# Supplementary Note: Computed effects of antibody Fv mutations against a SUKH-4 family immunity protein from *Streptomyces*

Target, SUKH-4 family immunity protein: MREGAVYALADGEEEINYSPIHRDVESLVYALTKFGALLQELQRDRRGVGERVDALRGEITEFDPLPFADEESPWNPVFEEVVDGIW

Starting antibody Fv, the first parent: VH: EVQLLESGGGLVQPGGSLRLSCAASGFTISSYSMAWVRQAPGKGLEWVSLLTEALDATYYADSVKGRFTISRDNSKNTLFLQMNRLRVEDTAVYFCVRYAPGSRGAIDLWGRGTLVTVSS VL: DIQMTQSPSTLSASVGDRVTMTCRASQTIEDYLAWYQQKPGKAPKLLIYQISNLQSGIPSRFSGSGSGTEFTLTISSLQPDDVATYYCQQNFQPITFGLGTKVEIK

Modelled complex:
């Protein structure tokens, strides 16, 4: 991801790593790729951002159930900010 | 008590530099998206720069891109705005602001502002 | 960019009057709308967010309504403390503010 915002989600500095957040590196790369694509689309058109975030959450979960298995997912603050119009 | 206090404003010549500071108290600055909003004398409000809570992404208004840098120092609970190559049109009161989570981008906390005057 | 047009530019009313001001967006902003009060020499203060949610500590005489592109801030009974300039703000795209409605007492 070249926008530089999501590298830390799985870097493990707080003992957060692929196992508790993502199943493996492939899952993390998938999620980051989908997130980057969403951000590109939102720069052009933000209509229905809540529905698009929900769809992204579903796509990530279908690929890997771990990132959103816990209600305190590290992705939640990111998605909340996207919905708020911060990103 | 929750508050933001800006400092570092002053009179500067065109082409000069200033660094604004915004000390936060009563909350942890790294837990919120933060921004700078400015108001030229007698004018409306203009967003300047944003630092996201998640992942520390930075965004800038086109009018300041390449000249201004937003940053924070979590150990000092302080937000900064480095302003370089200042122009007369950058003259304004600069407010440090905090976004309210879950509010669709509303700003629930404003500092008192610090005046920057760019004049020869 | 999304233009936010506020009207009227200046509003004069008597204490106790019901006061209404409008904010119109150049395109839909859904519910990404907030209202601020600013008194001379002071920072703005958040009144209402997400069209109609009253911020904590704000008197209940303030209310907001609207949808999509047209929004209204209402003061049910104008008080002397309400003399200020009121700004609407959108955050559906990069944040922009209206130019304000100045409220005065006759």
């Amino acid at each position: 991801m070249r926008e530089g915002a999501v590298y830390a989600l799985a870097d493990g500095e707080e003992e957060i790593n692929y196992s508790p957040i993502h199943r493996d590196v492939e899952s993390l790369v998938y999620a980051l790729t989908k997130f980057g694509a969403l951000l590109q689309e939102l720069q052009r058109d933000r209509r229905g951002v809540g529905e698009r975030v929900d769809a992204l959450r579903g796509e990530i979960t279908e690929f890997d159930p771990l990132p959103f298995a816990d209600e305190e997912s590290p992705w939640n603050p990111v998605f909340e900010e996207v919905v708020d119009g911060i990103w | 008590e929750v508050q933001l206090l800006e400092s570092g404003g002053g009179l500067v010549q065109p082409g000069g530099s200033l660094r604004l500071s915004c000390a936060a108290s009563g909350f942890t600055i790294s837990s919120y998206s933060m921004a700078w909003v400015r108001q030229a004398p007698g004018k409306g409000l203009e967003w300047v720069s944003l630092l996201t809570e998640a992942l520390d992404a930075t965004y800038y208004a086109d009018s300041v891109k390449g000249r201004f840098t937003i940053s924070r120092d979590n150990s000092k609970n302080t937000l900064f705005l480095q302003m370089n190559r200042l122009r007369v049109e950058d003259t304004a009161v600069y407010f440090c602001v905090r976004y309210a989570p879950g509010s669709r981008g509303a700003i629930d906390l404003w500092g008192r502002g610090t005046l920057v005057t760019v004049s020869s | 960019d999304i233009q936010m047009t506020q009207s009227p530019s200046t509003l004069s009313a008597s204490v106790g009057d019901r006061v209404t001001m409008t904010c119109r967006a150049s395109q839909t902003i859904e519910d990404y709308l907030a209202w601020y009060q600013q008194k001379p020499g002071k920072a703005p203060k958040l009144l209402i967010y997400q069209i109609s949610n009253l911020q904590s500590g704000i008197p209940s005489r303030f209310s907001g309504s609207g949808s999509g592109t047209e929004f209204t801030l209402t003061i049910s009974s104008l008080q002397p403390d309400d003399v200020a300039t009121y700004y609407c703000q959108q955050n559906f795209q990069p944040i922009t503010f209206g130019l304000g409605t100045k409220v005065e007492i006759k």

All structures here are computed models, and each reported effect on binding comes from a computational score of the interface, not from an experiment. Residues are numbered sequentially along each chain.

## Light-chain Y32F

The first design carried one mutation in CDR-L1 of the light chain, Y32F. In the parent, the Y32 side chain hydrogen-bonded to the backbone of target V83, and its ring lay against V83 and D84. Phenylalanine keeps the ring but has no hydroxyl, so that hydrogen bond could not form.

Predicted binding was essentially unchanged, and the starting antibody remained the parent. In the model, F32 packed against target D84 and G85 instead of V83 and D84. The retained aromatic ring probably made up for the lost hydrogen bond.

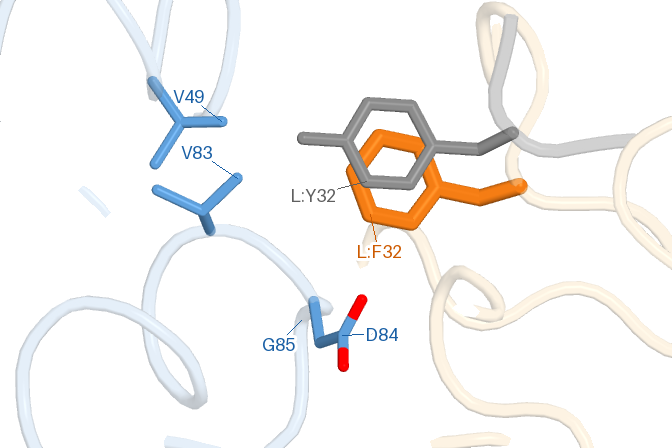
Light-chain Y32F, with the old side chain in gray, the new one in orange and target residues V49, V83, D84 and G85 in blue. These views use one predicted model apiece and draw its polar contacts as dashes; some don't hold up in repeat predictions, and the text doesn't count them.

## Heavy-chain E53R and R104Q

This design combined two heavy-chain mutations, E53R in CDR-H2 and R104Q in CDR-H3. In the parent, E53 made a hydrogen bond to target E81 through its backbone, while its negatively charged side chain sat close to the negative charge of E81. R104 also used its backbone, to hydrogen-bond with target D84.

The model saw no real difference in binding, and the parent was kept. R53 gained a salt bridge with target E80 and packed against P77 and E81, and both backbone hydrogen bonds survived. On the light chain, however, E30 lost its hydrogen bond to the backbone of G48, and Y32 no longer packed on V83. These losses may have offset the new charge pairing, but the two mutations were not separated.

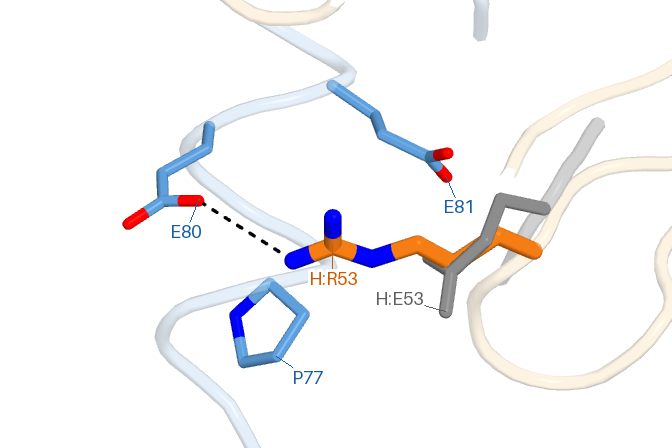
Heavy-chain E53R, shown with target residues P77, E80 and E81.

## Heavy-chain E53Q and L55M

Two CDR-H2 mutations were made together in the heavy chain, E53Q and L55M. E53 had the contacts just described: a backbone hydrogen bond to target E81, with like charges close together. L55 packed its branched hydrophobic side chain against target A5, V6, L9 and W87.

This design was predicted to bind more tightly and became the new parent. Q53 kept the backbone hydrogen bond to E81 but carried no charge, and M55 packed on V78 and W87. The gain came even though light-chain E30 lost its hydrogen bond to the backbone of G48. Relief of the repulsion between E53 and E81 is a plausible contributor, but this design alone cannot divide the credit between the two mutations.

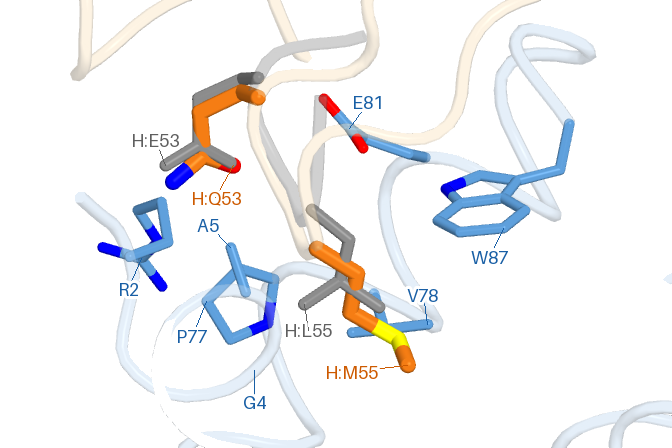
Heavy-chain E53Q and L55M, shown with target residues R2, G4, A5, P77, V78, E81 and W87.

## Heavy-chain T52S

The heavy-chain mutation T52S, in CDR-H2, removed one methyl group. In the parent, T52 packed against target I86 and W87, two hydrophobic residues near the end of the target chain.

By the model, the design was about as likely to bind as its parent, which therefore stayed in place. S52 kept only slight contact with E81, I86 and W87, but heavy-chain S33 now packed on I86. That neighboring contact may have compensated for the smaller side chain.

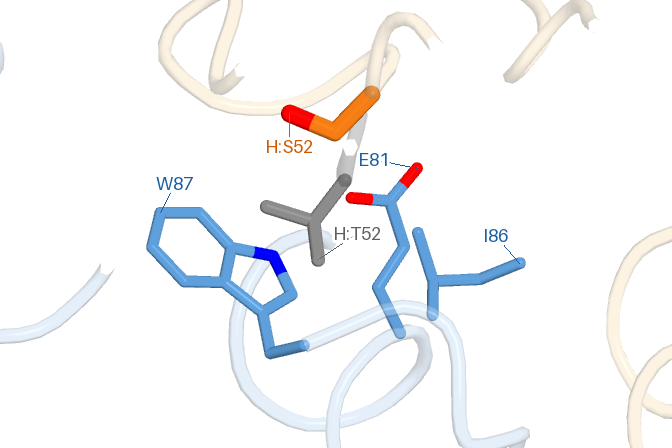
Heavy-chain T52S, shown with target residues E81, I86 and W87.

## Heavy-chain R104I

The heavy-chain mutation R104I, in CDR-H3, replaced a long, positively charged side chain with a hydrophobic one. R104 met target D84 through a backbone hydrogen bond, which does not directly depend on the identity of the side chain.

The design was less likely to bind, by the model, and the parent was retained. I104 still made the backbone hydrogen bond to D84, but heavy-chain S103 lost its own. Farther away, heavy-chain T52 no longer packed on I86, nor heavy-chain Y59 on W87. A hydrophobic side chain is probably a poorer neighbor for the acidic D84 than a charged or polar one.

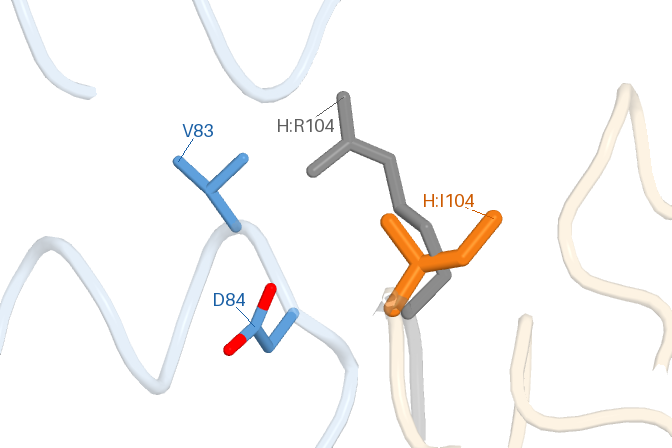
Heavy-chain R104I, shown with target residues V83 and D84.

## Heavy-chain A57V

The heavy-chain mutation A57V enlarged a small hydrophobic side chain in CDR-H2. In the parent, A57 packed against target W87, a broad aromatic residue.

Predicted binding was stronger, and the design carrying V57 became the parent. V57 packed on the same tryptophan, and light-chain E30 regained its hydrogen bond to the backbone of target G48. The larger hydrophobic side chain likely covered W87 better than alanine had.

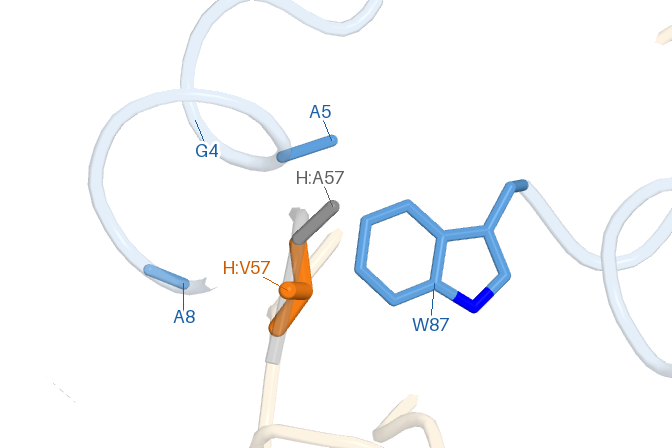
Heavy-chain A57V, shown with target residues G4, A5, A8 and W87.

## Heavy-chain S33A

The heavy-chain mutation S33A, in CDR-H1, exchanged a small polar side chain for a small nonpolar one. S33 hydrogen-bonded to target E81, so the mutation gave up a polar contact with an acidic residue.

The mutation was nonetheless predicted to boost binding, and the design with A33 was carried forward as the parent. A33 packed on target I86. A nonpolar side chain probably suits this hydrophobic neighbor better, and the hydrogen bond to E81 appears to have been worth less than the contact that replaced it.

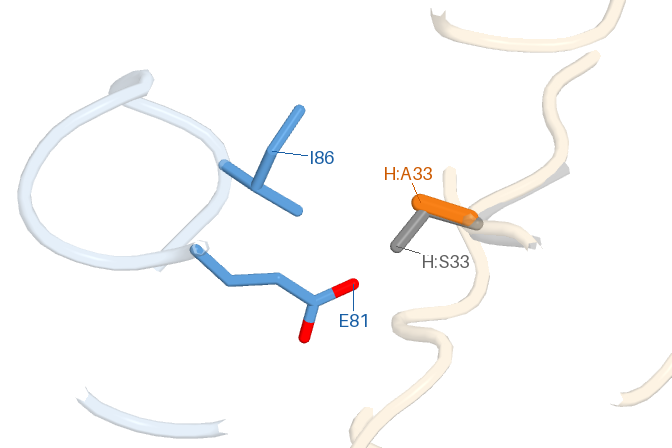
Heavy-chain S33A, shown with target residues E81 and I86.

## Heavy-chain P101L and light-chain Y32I

This design joined a heavy-chain mutation in CDR-H3, P101L, to a light-chain mutation in CDR-L1, Y32I. P101 had only marginal contact with target D84. Y32 hydrogen-bonded to the backbone of V83 through its side chain and packed on V83 and D84.

The pair was predicted to diminish binding, so the parent did not change. L101 touched D84 as lightly as proline had, while I32 kept only a faint contact with V83. Heavy-chain R104 gained packing and a hydrogen bond at V83, but the backbone hydrogen bonds of heavy-chain S103 to D84 and light-chain F92 to R46 disappeared. Loss of the aromatic ring at position 32 may have contributed, though P101L cannot be ruled out as a cause.

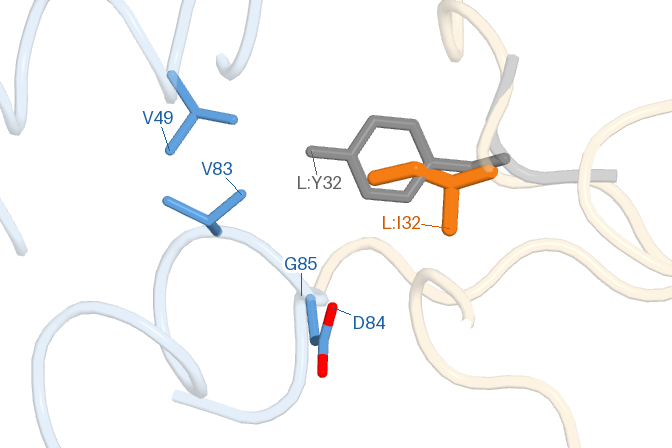
Light-chain Y32I, shown with target residues V49, V83, D84 and G85.

## Heavy-chain I107L

The heavy-chain mutation I107L, in CDR-H3, swapped two hydrophobic side chains of similar size. I107 made no lasting contact with the target in the parent.

The model gave the two designs practically equal binding, and the parent stayed. L107 also made no steady target contact, although heavy-chain L50 no longer packed on I86. Such a conservative change away from the target would be expected to matter little.

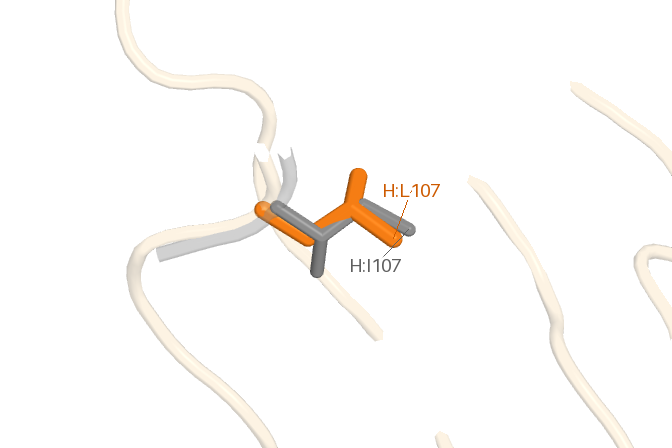
Heavy-chain I107L, with no target residue close enough to be drawn.

## Light-chain E30R

The light-chain mutation E30R reversed the charge of a CDR-L1 side chain. In the parent, E30 hydrogen-bonded to the backbone of target G48, next in sequence to the positively charged R46 and R47.

By the model, the design was much less likely to bind, and the parent was retained. R30 made only a glancing contact with G48, and the antibody's modelled position on the target shifted. Placing a positive charge near two target arginines probably introduced repulsion where the glutamate had been compatible.

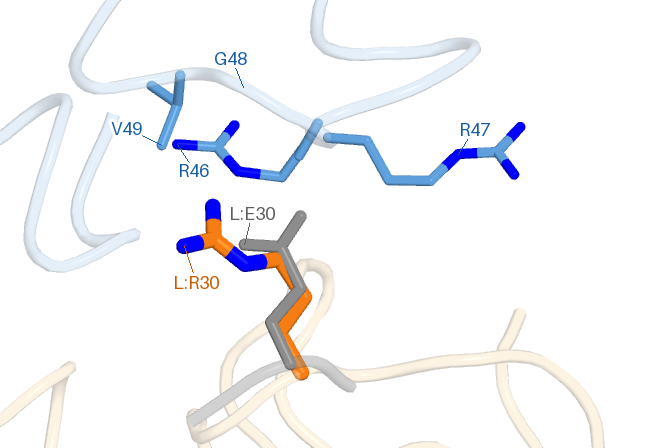
Light-chain E30R, shown with target residues R46, R47, G48 and V49.

## Heavy-chain M55L and I107L

Two heavy-chain mutations were combined here: M55L in CDR-H2, which restored the starting residue, and I107L in CDR-H3. M55 packed against target V78 and W87, whereas I107 had no steady target contact.

Predicted binding held level, leaving the parent unchanged. L55 packed on the same two residues as methionine, and L107 remained without a steady contact. As in the design with I107L alone, heavy-chain L50 lost its packing on I86. Leucine and methionine are both sizeable and hydrophobic, which may explain why either was tolerated at position 55.

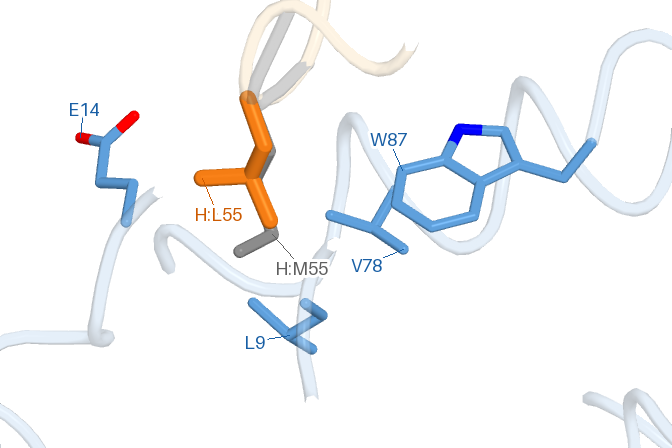
Heavy-chain M55L, with the old binder laid onto the new pose and target residues L9, E14, V78 and W87 drawn.

## Light-chain E30S and Y32K

Both mutations in this design were in CDR-L1 of the light chain, E30S and Y32K. E30 hydrogen-bonded to the backbone of target G48. Y32 did the same with the backbone of V83 and also packed on V83 and D84.

Predicted binding was far weaker, and the parent was kept. S30 had no steady target contact. K32 preserved the hydrogen bond to V83 and packed on D84, but not on V83. Heavy-chain R104 gained a salt bridge with D84, while light-chain F92 no longer packed on R47. The combined loss of a negative charge near the target arginines and of an aromatic ring probably hurt, but the share of each mutation is unknown.

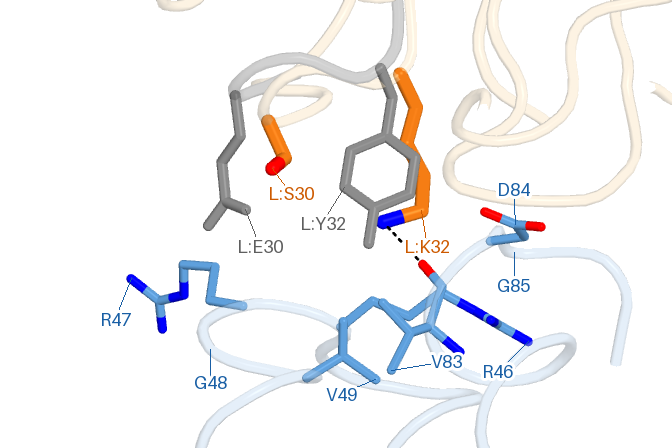
Light-chain E30S and Y32K, shown with target residues R46, R47, G48, V49, V83, D84 and G85.

## Heavy-chain Q53R

The heavy-chain mutation Q53R put a positive charge at a CDR-H2 position that was neutral in the parent. Q53 contacted target E81 through a backbone hydrogen bond.

The change was predicted to be neutral for binding, and Q53 stayed in the parent. R53 kept the backbone hydrogen bond and added packing against target P77. Its charge is compatible with the nearby acidic residues, but these extra features brought no predicted advantage over glutamine.

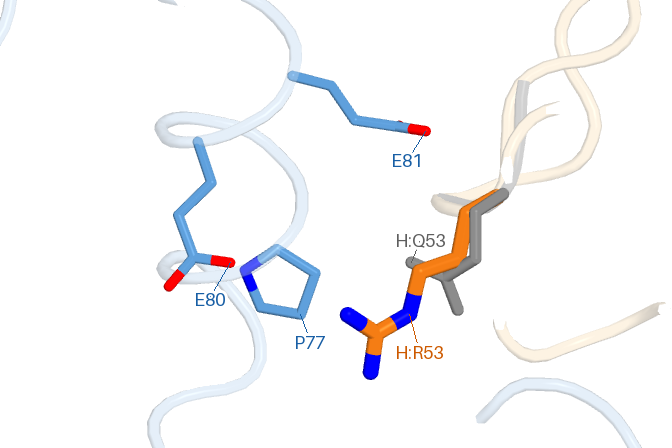
Heavy-chain Q53R, shown with target residues P77, E80 and E81.

## Heavy-chain A54M and light-chain F92D

This design paired A54M, in CDR-H2 of the heavy chain, with F92D, in CDR-L3 of the light chain. A54 packed on target P77 and V78 and hydrogen-bonded to E81 through its backbone. F92 packed on R46 and R47, with a backbone hydrogen bond to R46.

The design was predicted to bind more weakly, and the parent was not replaced. M54 held all of alanine's listed contacts, but heavy-chain M55 lost its packing on V78. D92 formed a salt bridge with R46 and packed on it, yet its contact with R47 and the backbone hydrogen bond were gone; light-chain E30 packed on R47 instead. The larger side chain at position 54 may have crowded its neighbor, but F92D could equally have contributed.

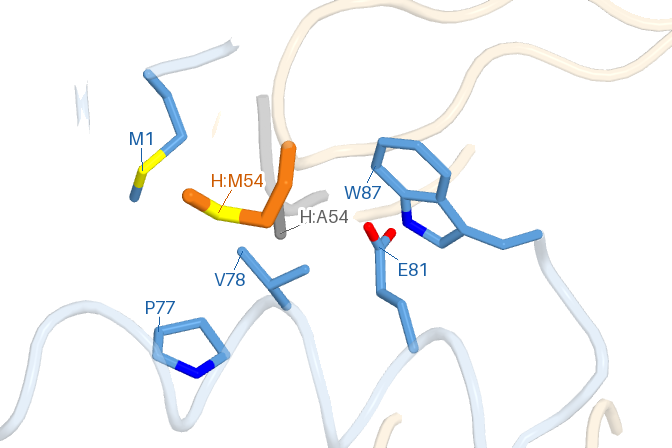
Heavy-chain A54M, shown with target residues M1, P77, V78, E81 and W87.

## Heavy-chain A54L

The heavy-chain mutation A54L placed a larger hydrophobic side chain at the same CDR-H2 position, this time on its own. A54 had its packing on target P77 and V78 and its backbone hydrogen bond to E81.

Binding was again predicted to be weaker, and A54 remained in the parent. L54 packed on V78 but lost both the contact with P77 and the hydrogen bond to E81. Heavy-chain T52 also lost its packing on I86, and heavy-chain M55 its packing on V78. The added bulk probably did not fit without disturbing the surrounding contacts.

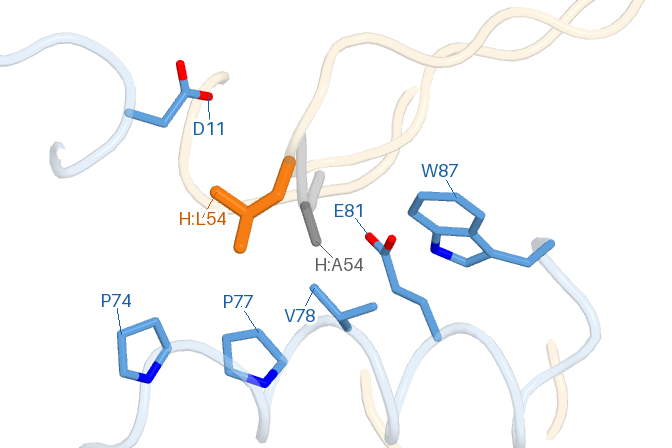
Heavy-chain A54L, shown with target residues D11, P74, P77, V78, E81 and W87.

## Heavy-chain S103T

The heavy-chain mutation S103T, in CDR-H3, added a methyl group while keeping the hydroxyl. S103 contacted target D84 through a backbone hydrogen bond.

The model placed this design level with its parent, which was retained. T103 made the same backbone hydrogen bond. Because the contact does not come from the side chain, such a small change there would be expected to have little effect.

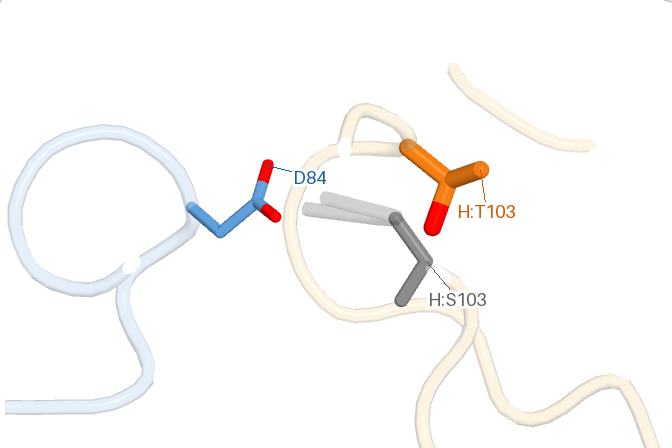
Heavy-chain S103T, shown with target residue D84.

## Heavy-chain Q53N

The heavy-chain mutation Q53N shortened the CDR-H2 side chain while keeping it neutral and polar. Q53 made its usual backbone hydrogen bond to target E81.

The shorter residue was predicted to diminish binding, and the parent stood. N53 formed the same backbone hydrogen bond to E81, so the listed contacts do not explain the loss.

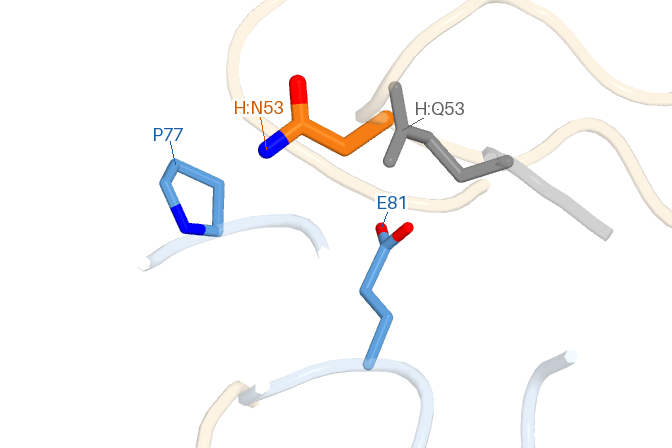
Heavy-chain Q53N, shown with target residues P77 and E81.

## Overall best design

The overall best design was the parent established by S33A. It differed from the starting antibody by four heavy-chain mutations, S33A, E53Q, L55M and A57V, and its predicted binding was far stronger. The modelled interface carries moderate confidence.

Sequence of the best design: VH: EVQLLESGGGLVQPGGSLRLSCAASGFTISSYAMAWVRQAPGKGLEWVSLLTQAMDVTYYADSVKGRFTISRDNSKNTLFLQMNRLRVEDTAVYFCVRYAPGSRGAIDLWGRGTLVTVSS VL: DIQMTQSPSTLSASVGDRVTMTCRASQTIEDYLAWYQQKPGKAPKLLIYQISNLQSGIPSRFSGSGSGTEFTLTISSLQPDDVATYYCQQNFQPITFGLGTKVEIK

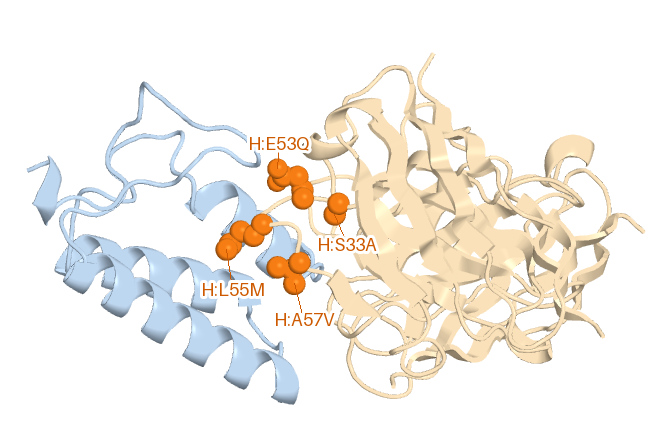
The whole final complex, with the target in pale blue, the binder in pale orange and side chains that differ from the start as orange spheres.

## What this target wants from a binder

The predictions favor a heavy chain that offers hydrophobic side chains to target I86 and W87, near the end of the target chain. Valine at position 57 was preferred to alanine, and alanine at position 33 to serine. L50, T52, Y59 and Y99 supplied further packing in the best model, although serine was tolerated at position 52. Position 55 accepted methionine or leucine. Position 54, against P77 and V78, favored small alanine: leucine was worse alone, and methionine was worse alongside F92D.

Near the acidic residues E81 and D84, the predictions favor avoiding unnecessary negative charge and hydrophobic replacements. Glutamine and arginine performed alike at heavy-chain position 53, while asparagine was worse. Glutamine's advantage over the original glutamate was seen only together with L55M. At position 104, isoleucine was unfavorable; glutamine was tolerated, though only in a design that also carried E53R. Backbone hydrogen bonds from G102, S103, R104 and G105 met D84, so the shape of CDR-H3 probably matters as well as its side chains.

On the light chain, the predictions favor a negative charge at position 30, near target R46 and R47, and most clearly disfavor a positive one. An aromatic residue appears to suit position 32, where phenylalanine matched tyrosine; isoleucine and lysine appeared only in weaker designs that also carried other mutations. F92 and N91 completed this side of the interface in the best model. Replacing F92 with aspartate coincided with weaker predicted binding despite a new salt bridge, but A54M was present too, so the preference for an aromatic residue there remains tentative.